# Building a helical minibinder against a Megasphaera transcriptional regulator

The target is a two-component transcriptional regulator from the bacterium Megasphaera, and the sequence used here may be only one domain of it. Proteins of this family help bacteria adjust gene expression in response to signals.

Target sequence: MRKKVIFRLVGGGIQVEEINHILFVESNGHVQQVHTVDGSMLETRQSLLAMLQTFETLAPGQFVSPGKGYIVNQSAIHIIKSEYIEVKGHKIPLAKRKYRQFQEDYFKFIFSKDA

The binding site centers on a target helix running from Y99 to F111, with D114 and A115 just beyond and the strand residues H78, I79 and I80 alongside. F107, I110 and F111 give it a greasy core. Around them sit charged residues: R100, which is positive, and E104 and D114, which are negative.

The binder is a 75-residue minibinder that meets this site with two helices.

Starting binder sequence: SEEAEEAVDEALNRLRRSYQADMRILRRLLREAEGEEGGEEFARMLRRAMRRVRREAERAFEFLMEILRRLEAQQ

Computed backbone of the complex, before any changes:
Amino acid sequence: MRKKVIFRLVGGGIQVEEINHILFVESNGHVQQVHTVDGSMLETRQSLLAMLQTFETLAPGQFVSPGKGYIVNQSAIHIIKSEYIEVKGHKIPLAKRKYRQFQEDYFKFIFSKDA
Amino acid sequence: SEEAEEAVDEALNRLRRSYQADMRILRRLLREAEGEEGGEEFARMLRRAMRRVRREAERAFEFLMEILRRLEAQQ
């Protein structure tokens, strides 16, 4: 069964997304920009912390923060480098001191996904 | 050395890509087998293959990470 996330949109209203369609979230000033698989983007004032907690409840281990201002869907990662993570052409900053632990956690995630 | 660490990182990236590609194929075949009447024996074979592929990738990952730890400890 695919889990769904409800976002409260800037400007009013809601948008329902399947959890697996979320690629990454980026803070931009006072709003969070949620990027989805179809290339679209929605904006919400929900905090990154609140969203990460929701994502963890719905899809344990799938969403992580590689650094301040970002949440990433580990299923959407194409490349992990020492300074960034690449998701569908976007480079998301990765703190150098977190690189090895992030890499290890990522591999544990991809292996657990097929258990 | 940094060159040695980069080589191991590249090996890790290649391991990930190969594993994900193999699993994508096996998952597709498994879905087809589960959707066919009389396909359960093939589906069981595919599930065993997927477990084997995962275990082999996990062992390779652990080995590469141990190499990285030893290289970093030389620093």
């Amino acid at each position: 069964m695919r889990k769904k996330v409800i976002f409260r949109l800037v400007g009013g209203g809601i948008q329902v997304e399947e959890i697996n369609h979320i690629l990454f979230v980026e803070s931009n000033g006072h709003v969070q920009q949620v990027h989805t698989v179809d290339g679209s983007m929605l904006e919400t004032r929900q905090s990154l912390l609140a969203m990460l907690q929701t994502f963890e409840t719905l899809a344990p281990g799938q969403f992580v923060s590689p650094g301040k201002g970002y949440i990433v869907n580990q299923s959407a990662i194409h490349i992990i480098k020492s300074e960034y993570i690449e998701v569908k052409g976007h480079k998301i900053p990765l703190a150098k001191r977190k690189y090895r632990q992030f890499q290890e956690d990522y591999f544990k995630f991809i292996f657990s996904k097929d258990a | 050395s940094e060159e040695a660490e980069e080589a191991v990182d590249e090996a890790l990236n290649r391991l990930r890509r190969s594993y994900q590609a193999d699993m994508r194929i096996l998952r597709r075949l498994l879905r087809e087998a589960e959707g066919e009447e009389g396909g359960e024996e093939f589906a069981r074979m595919l599930r065993r293959a997927m477990r084997r592929v995962r275990r082999e990738a996990e062992r390779a990952f652990e080995f590469l990470m141990e190499i990285l730890r030893r290289l970093e400890a030389q620093q």

In helix 1 of the starting design, D9 pairs with target R100 and R27 with target D114, while L12 and Y19 cover greasy residues between them. In helix 2, R54, A57, E58 and F61 gather around F111, and L68 and E72 sit near R100.

Both the structures and the outcomes below are computed, not measured: each change was judged by how favorably a structure prediction model viewed the resulting interface.

## 1. E5→V / A57→Y / L68→E

E5→V/A57→Y/L68→E on the binder: predicted binding far down vs. the running best, which was still the starting design. E5 had only grazed target R100, A57 packed against F111, and L68 lay against R100. With all three replaced, the model found no binding pose it could trust, so there are no new contacts to read. Exchanging small A57 for bulky tyrosine may have disturbed the fit at F111, but the three changes can't be separated. The starting design was kept.

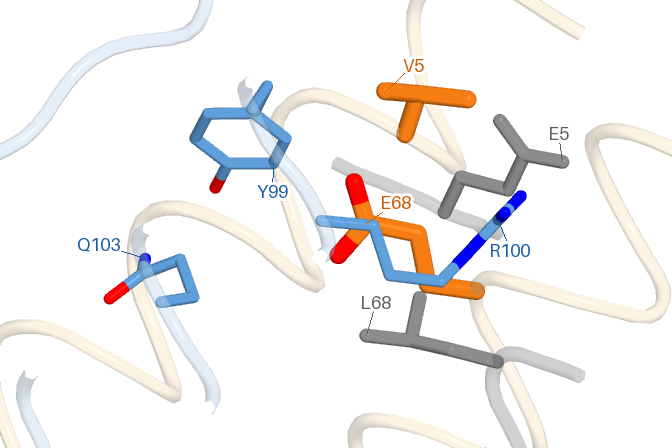
Close-up of L68→E and E5→V near target Y99, R100 and Q103, with the old side chains in gray, the new ones in orange and the target's residues in blue. These views use one predicted model apiece and draw its polar contacts as dashes; the text goes by what most predictions agree on, which may be fewer bonds.

## 2. E5→D / E58→Q / F61→M

Scoring E5→D/E58→Q/F61→M suggests poorer binding to the target. D5 made no lasting contact, and Q58 stayed against target F111 just as E58 had. The clearer shift was at position 61 in helix 2. F61 had touched E104, F107 and F111, whereas M61 kept only the two phenylalanines. M65 picked up F107, but R54 let go of F111. Methionine is greasy but not aromatic, which may make it a weaker partner for this aromatic pair. The starting design stayed in place.

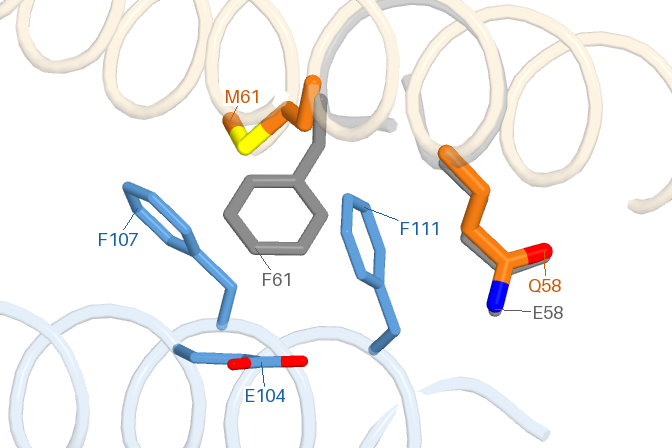
Close-up of F61→M and E58→Q beside target E104, F107 and F111.

## 3. L12→Q / R54→K / F61→L

Now, when it comes to L12→Q/R54→K/F61→L, predicted binding to the target gets much worse. All three positions had been touching the greasy core: L12 on F107, R54 on F111, and F61 on both of those as well as E104. The model no longer settled on a reliable pose. A likely contributor is L12→Q, which puts a polar side chain where a greasy one had met F107, though the changes came together and none can be singled out. The starting design was still the one to beat.

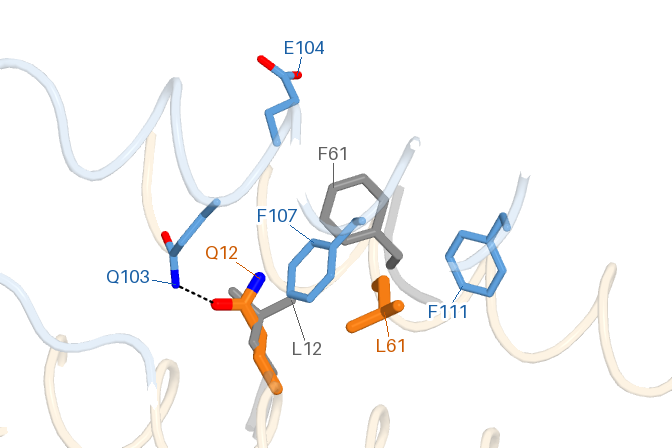
Close-up of F61→L and L12→Q around target Q103, E104, F107 and F111.

## 4. Y19→A / R27→L / E58→I

Y19→A/R27→L/E58→I on the binder: predicted binding far down vs. the running best. In helix 1, Y19 had packed on target I110 and F111 and hydrogen-bonded to D114, while R27 formed a salt bridge with D114. In helix 2, E58 had rested on F111. Alanine has no ring or hydroxyl, and leucine has no charge to offer D114, so losing both anchors at this end may explain the collapse of a dependable pose. The share of each change remains unknown, and the starting design carried on.

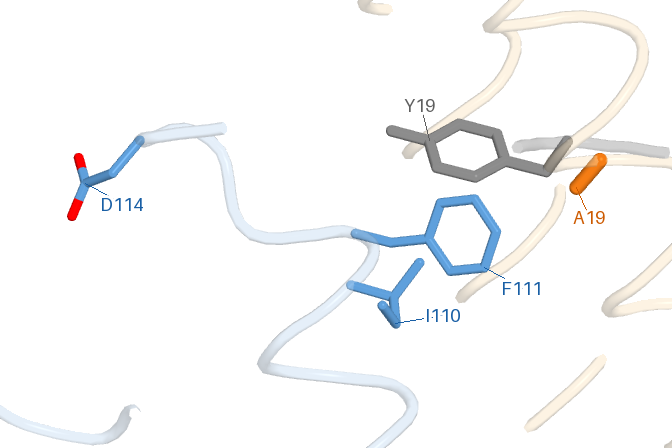
Close-up of Y19→A at target I110, F111 and D114.

## 5. R16→K / Q20→F / M65→F

Scoring R16→K/Q20→F/M65→F suggests better binding to the target. K16 kept the positive charge of R16 and its packing on target Y106 and F107, and its hydrogen bonds now reached the backbone of I77 and H78 as well as Y106. Q20 had only brushed Y106 and I110, while F20 packed firmly on I110. In helix 2, M65 went from a light touch to F65 packed on R100, Q103 and E104, and R69 gained a salt bridge with E104. Greasy F20 plausibly suits I110 better than polar glutamine did, but the gain belongs to the set. This design became the running best.

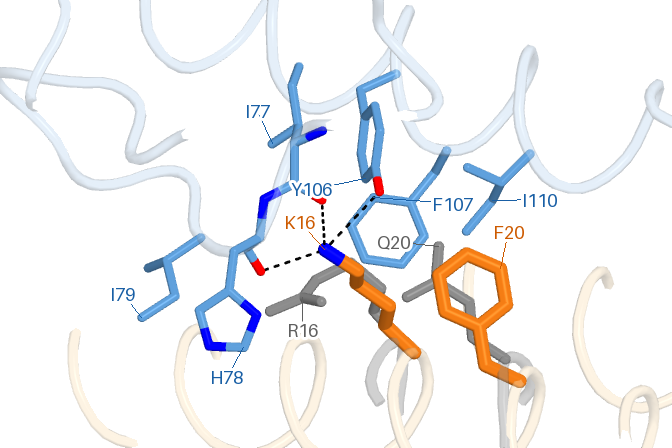
Close-up of R16→K and Q20→F near target I77, H78, I79, Y106, F107 and I110.

## 6. F20→L / E58→Q / L68→A

Now, when it comes to F20→L/E58→Q/L68→A, predicted binding to the target gets better. L20 still packed on target I110, and Q58 still lay on F111. A68 merely grazed R100, where L68 had packed. Elsewhere, D9 gained packing on Y99 and Y19 on I110, while K16 lost its hydrogen bond to Y106 and R69 its salt bridge with E104. With contacts both won and lost, the interface doesn't clearly explain the improvement or show which change drove it. All three were carried forward in the new running best.

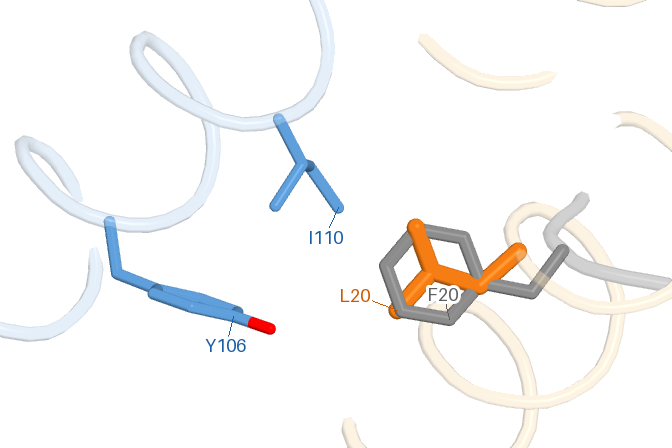
Close-up of F20→L beside target Y106 and I110.

## 7. L20→A / A57→E / F61→L

L20→A/A57→E/F61→L on the binder: predicted binding far down vs. the running best. L20 had covered target I110, A57 had packed on F111, and F61 had spanned E104, F107 and F111. No trustworthy pose came back. Together the changes trimmed greasy bulk at position 20, swapped an aromatic ring for leucine at 61, and brought a negative charge to the greasy surroundings of F111. Any of these could plausibly hurt, and the combination doesn't say which did. The running best was unchanged.

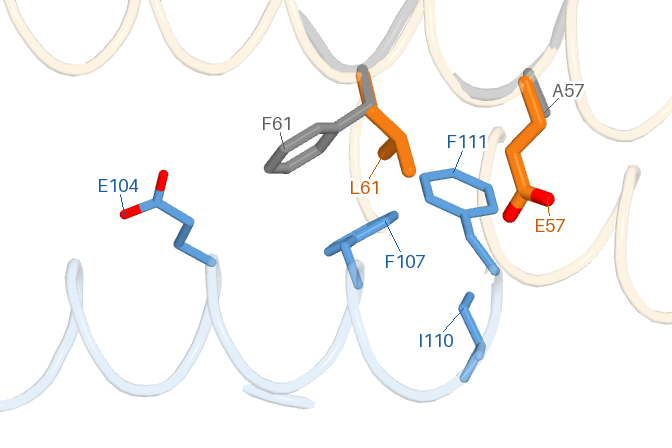
F61→L and A57→E laid onto the earlier design's pose, with target E104, F107, I110 and F111.

## 8. R54→K / F61→A / F65→M

Scoring R54→K/F61→A/F65→M suggests poorer binding to the target. K54 held its place on target F111 and added a hydrogen bond to that residue's backbone. A61 still reached F107 and F111 but lost E104. M65 gave up R100 and Q103, kept E104 and picked up F107. K16 also regained its hydrogen bond to Y106. Removing two aromatic rings from helix 2 probably cost more than the new hydrogen bonds returned, although the changes were not tested apart. The previous design was retained.

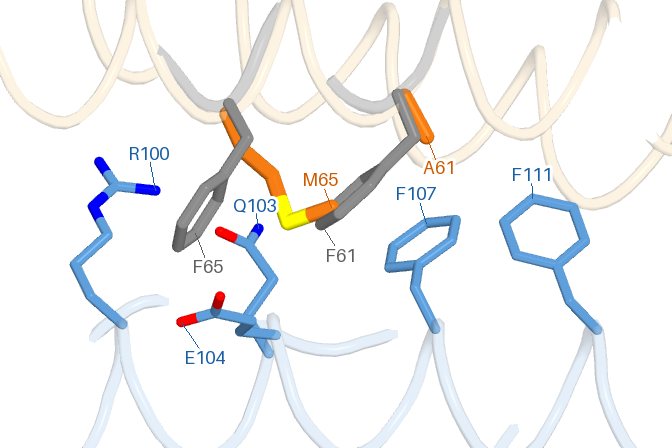
Close-up of F65→M and F61→A near target R100, Q103, E104, F107 and F111.

## 9. D9→V / N13→W / F65→W

Now, when it comes to D9→V/N13→W/F65→W, predicted binding to the target stays about where it was. D9 had hydrogen-bonded to target Y99 and Q103 and formed a salt bridge with R100, while V9 only skimmed R100 and Q103. N13 had made one hydrogen bond to the backbone of I80. In its place, W13 spread over H78, I79, I80, Y106 and F107. W65 kept Q103 and E104 but not R100. The broad new surface from tryptophan at 13 may have offset the lost charge pairing at 9. With no gain to bank, the running best stood.

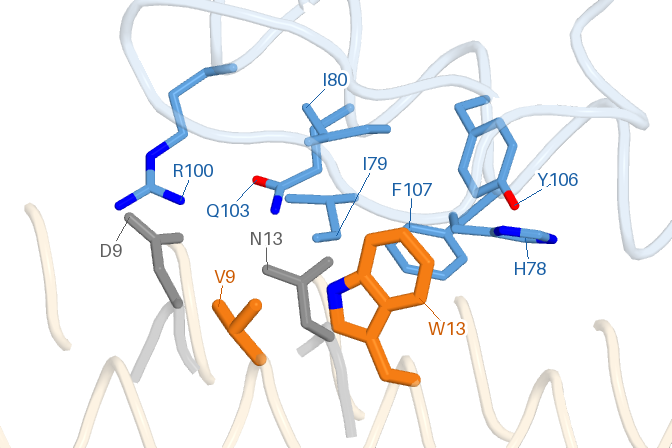
Close-up of N13→W and D9→V around target H78, I79, I80, R100, Q103, Y106 and F107.

## 10. R17→K

R17→K on the binder: predicted binding about flat vs. the running best. R17, in helix 1, had no lasting contact with the target, and K17 only skimmed H78 and I79. This was a single change, so the reading is clean: one positive side chain replaced another at a spot that contributes little direct contact. The running best kept its R17.

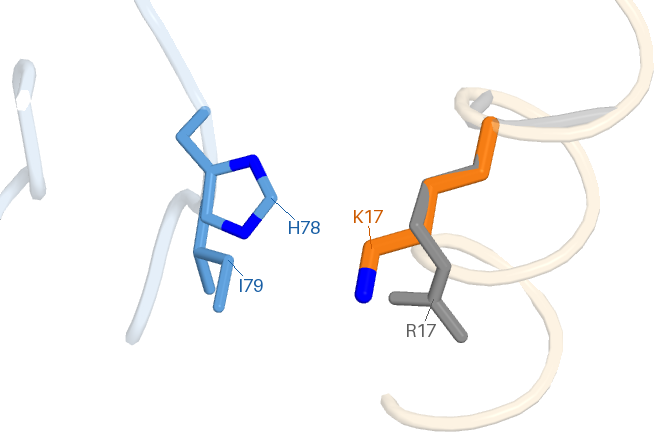
Close-up of R17→K near target H78 and I79.

## 11. E5→N / L12→S / A57→P

Scoring E5→N/L12→S/A57→P suggests much poorer binding to the target. In the running best, E5 formed a salt bridge with target R100, L12 packed on F107, and A57 sat on F111. Asparagine carries no charge to pair with R100, and serine is small and polar where leucine was greasy. Proline also tends to disrupt helices, and position 57 lies within helix 2. The model lost confidence in the pose altogether, and these effects can't be untangled. The running best remained.

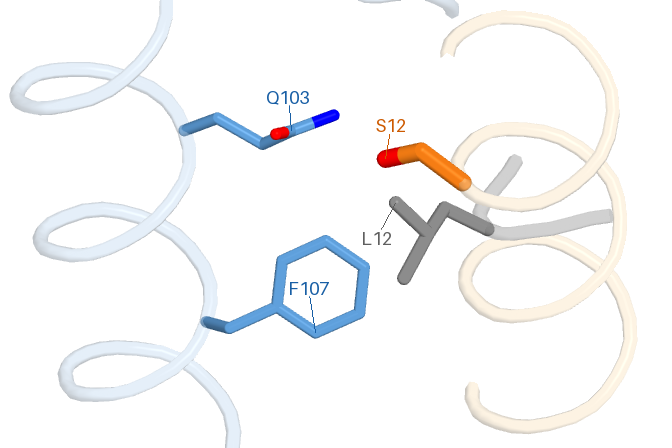
L12→S laid onto the earlier design's pose, with target Q103 and F107.

## 12. F61→Y

Now, when it comes to F61→Y, predicted binding to the target gets worse. Y61 still packed on target F107 and F111, but contact with E104 was gone. Tyrosine is phenylalanine plus a hydroxyl, so the aromatic ring was preserved. The likely problem is that added polar group in a mostly greasy pocket. Because nothing else changed, the drop can be assigned to this position, and F61 stayed.

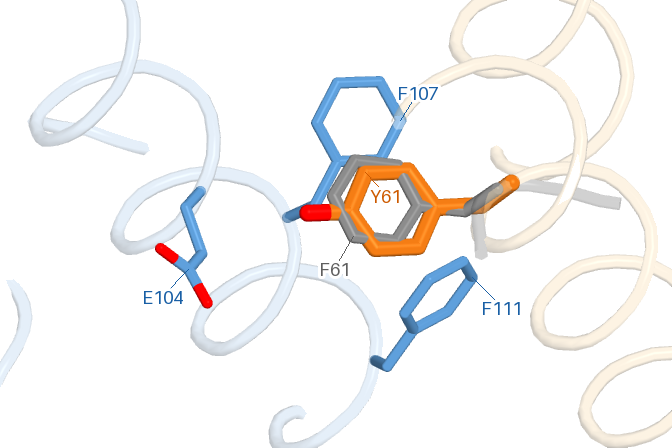
Close-up of F61→Y beside target E104, F107 and F111.

## 13. L12→M / K16→R / F65→M

L12→M/K16→R/F65→M on the binder: predicted binding down vs. the running best. M12 moved its packing from target F107 to Q103. R16 kept Y106, F107 and the hydrogen bond to the backbone of H78, but not the one to I77. M65 held only E104, having lost R100 and Q103. Nearby, E5 lost its salt bridge with R100 and D9 its hydrogen bond to Q103. The thinner contact around R100 and Q103 fits the result, but doesn't assign blame to one change. The running best went on unaltered.

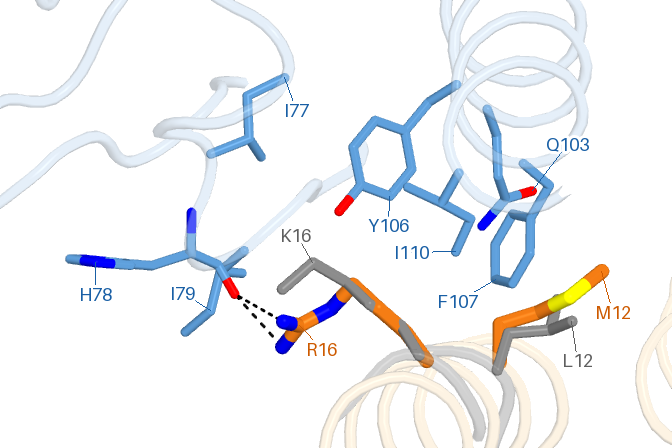
Close-up of K16→R and L12→M near target I77, H78, I79, Q103, Y106, F107 and I110.

## 14. D9→G / L20→F / F65→Y

Scoring D9→G/L20→F/F65→Y suggests much poorer binding to the target. F20 packed on target I110 just as L20 had. Y65 kept R100 and E104 and added hydrogen bonds to E104 and the backbone of R100, though it lost Q103. G9, by contrast, only brushed Y99. E5 also lost its salt bridge with R100, and Y19 its packing on I110. Glycine has no charged side chain to offer R100, which may have weakened this end of the interface, but the three changes remain entangled. None was adopted.

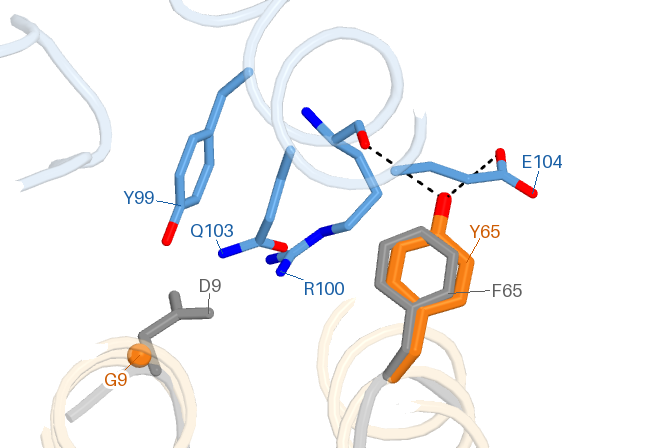
Close-up of F65→Y and D9→G around target Y99, R100, Q103 and E104.

## 15. K16→I

Now, when it comes to K16→I, predicted binding to the target stays about where it was. K16 had hydrogen-bonded to the backbone of target I77 and H78 and packed on Y106 and F107. I16 gave up those hydrogen bonds but kept the packing and extended it to I110 and F111. Greasy contact seems to have made up for the lost polar ones. R27 also gained a salt bridge with D114, and R69 packed on R100. The running best kept K16.

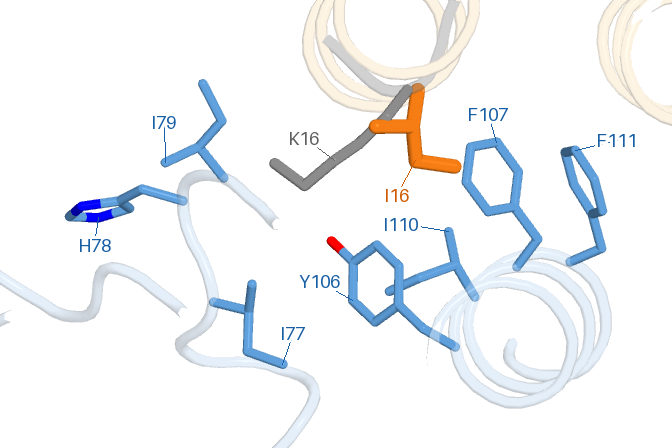
Close-up of K16→I near target I77, H78, I79, Y106, F107, I110 and F111.

## 16. K16→A

K16→A on the binder: predicted binding up vs. the running best. A16 made far less contact than K16 had, losing the hydrogen bonds to target I77 and H78 and the packing on Y106 while keeping F107. M23 gained packing on D114. The visible contacts don't account for the improvement, but they do suggest that the long, charged side chain was not needed here. As the only change, K16→A earns the predicted gain, and it was carried forward.

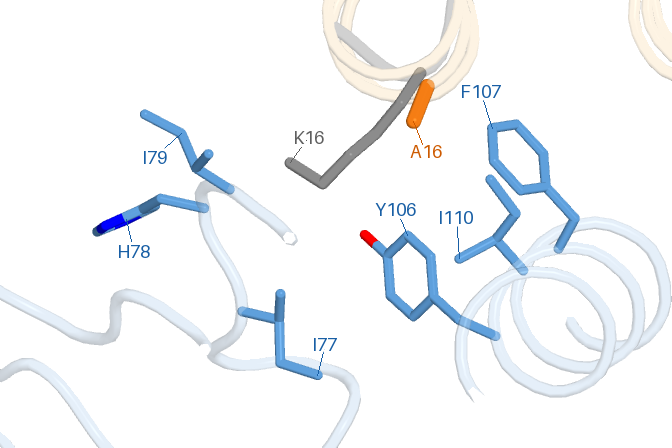
Close-up of K16→A beside target I77, H78, I79, Y106, F107 and I110.

## The final design

This last design was the best overall, with predicted binding far better than that of the starting design. It differs from the start by R16→A, Q20→L, E58→Q, M65→F and L68→A.

Final binder sequence: SEEAEEAVDEALNRLARSYLADMRILRRLLREAEGEEGGEEFARMLRRAMRRVRREAQRAFEFLFEIARRLEAQQ

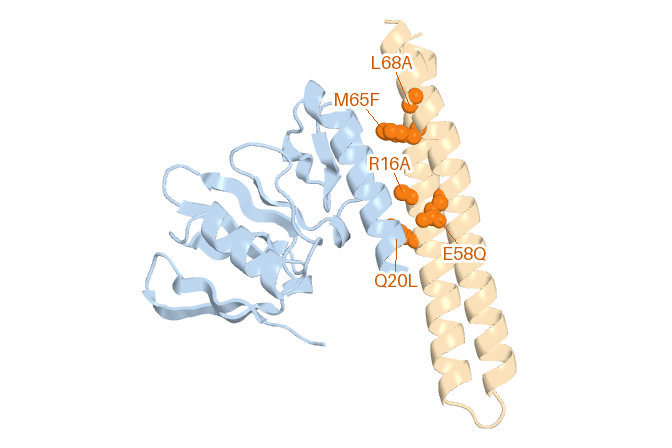
The whole final complex, with the target in pale blue, the binder in pale orange and the side chains that differ from the start shown as orange spheres.

## What this target wants from a binder

The predictions favor a greasy, partly aromatic center facing target F107, I110 and F111. Phenylalanine at 61 is the best-supported choice: tyrosine alone was predicted to be worse, and every set replacing F61 with methionine, leucine or alanine also fell. Leucine at 12 and tyrosine at 19 look worth keeping, though their replacements were only tested in company. Position 20 seems to suit a greasy side chain on I110, with leucine versus phenylalanine unsettled.

Next to F111, small A57 is the safer choice, since sets bringing in tyrosine, glutamate or proline all fell sharply. At 65, phenylalanine appears in the best design. Tryptophan was tolerated in one set, while sets with methionine or tyrosine there did worse.

At the rim, acids at 5 and 9 suit positive R100, and arginine at 27 suits negative D114. The evidence is softer here, because a set without D9 held level when tryptophan came in at 13. Position 16 carries the clearest surprise: isoleucine matched lysine, and alanine was predicted to beat it, so a small side chain is favored despite making fewer contacts.

What the predictions advise against is polar groups facing the greasy core, bulk, charge or proline at 57, and judging a change by its hydrogen bonds alone. Several designs gained such bonds and still had poorer predicted binding.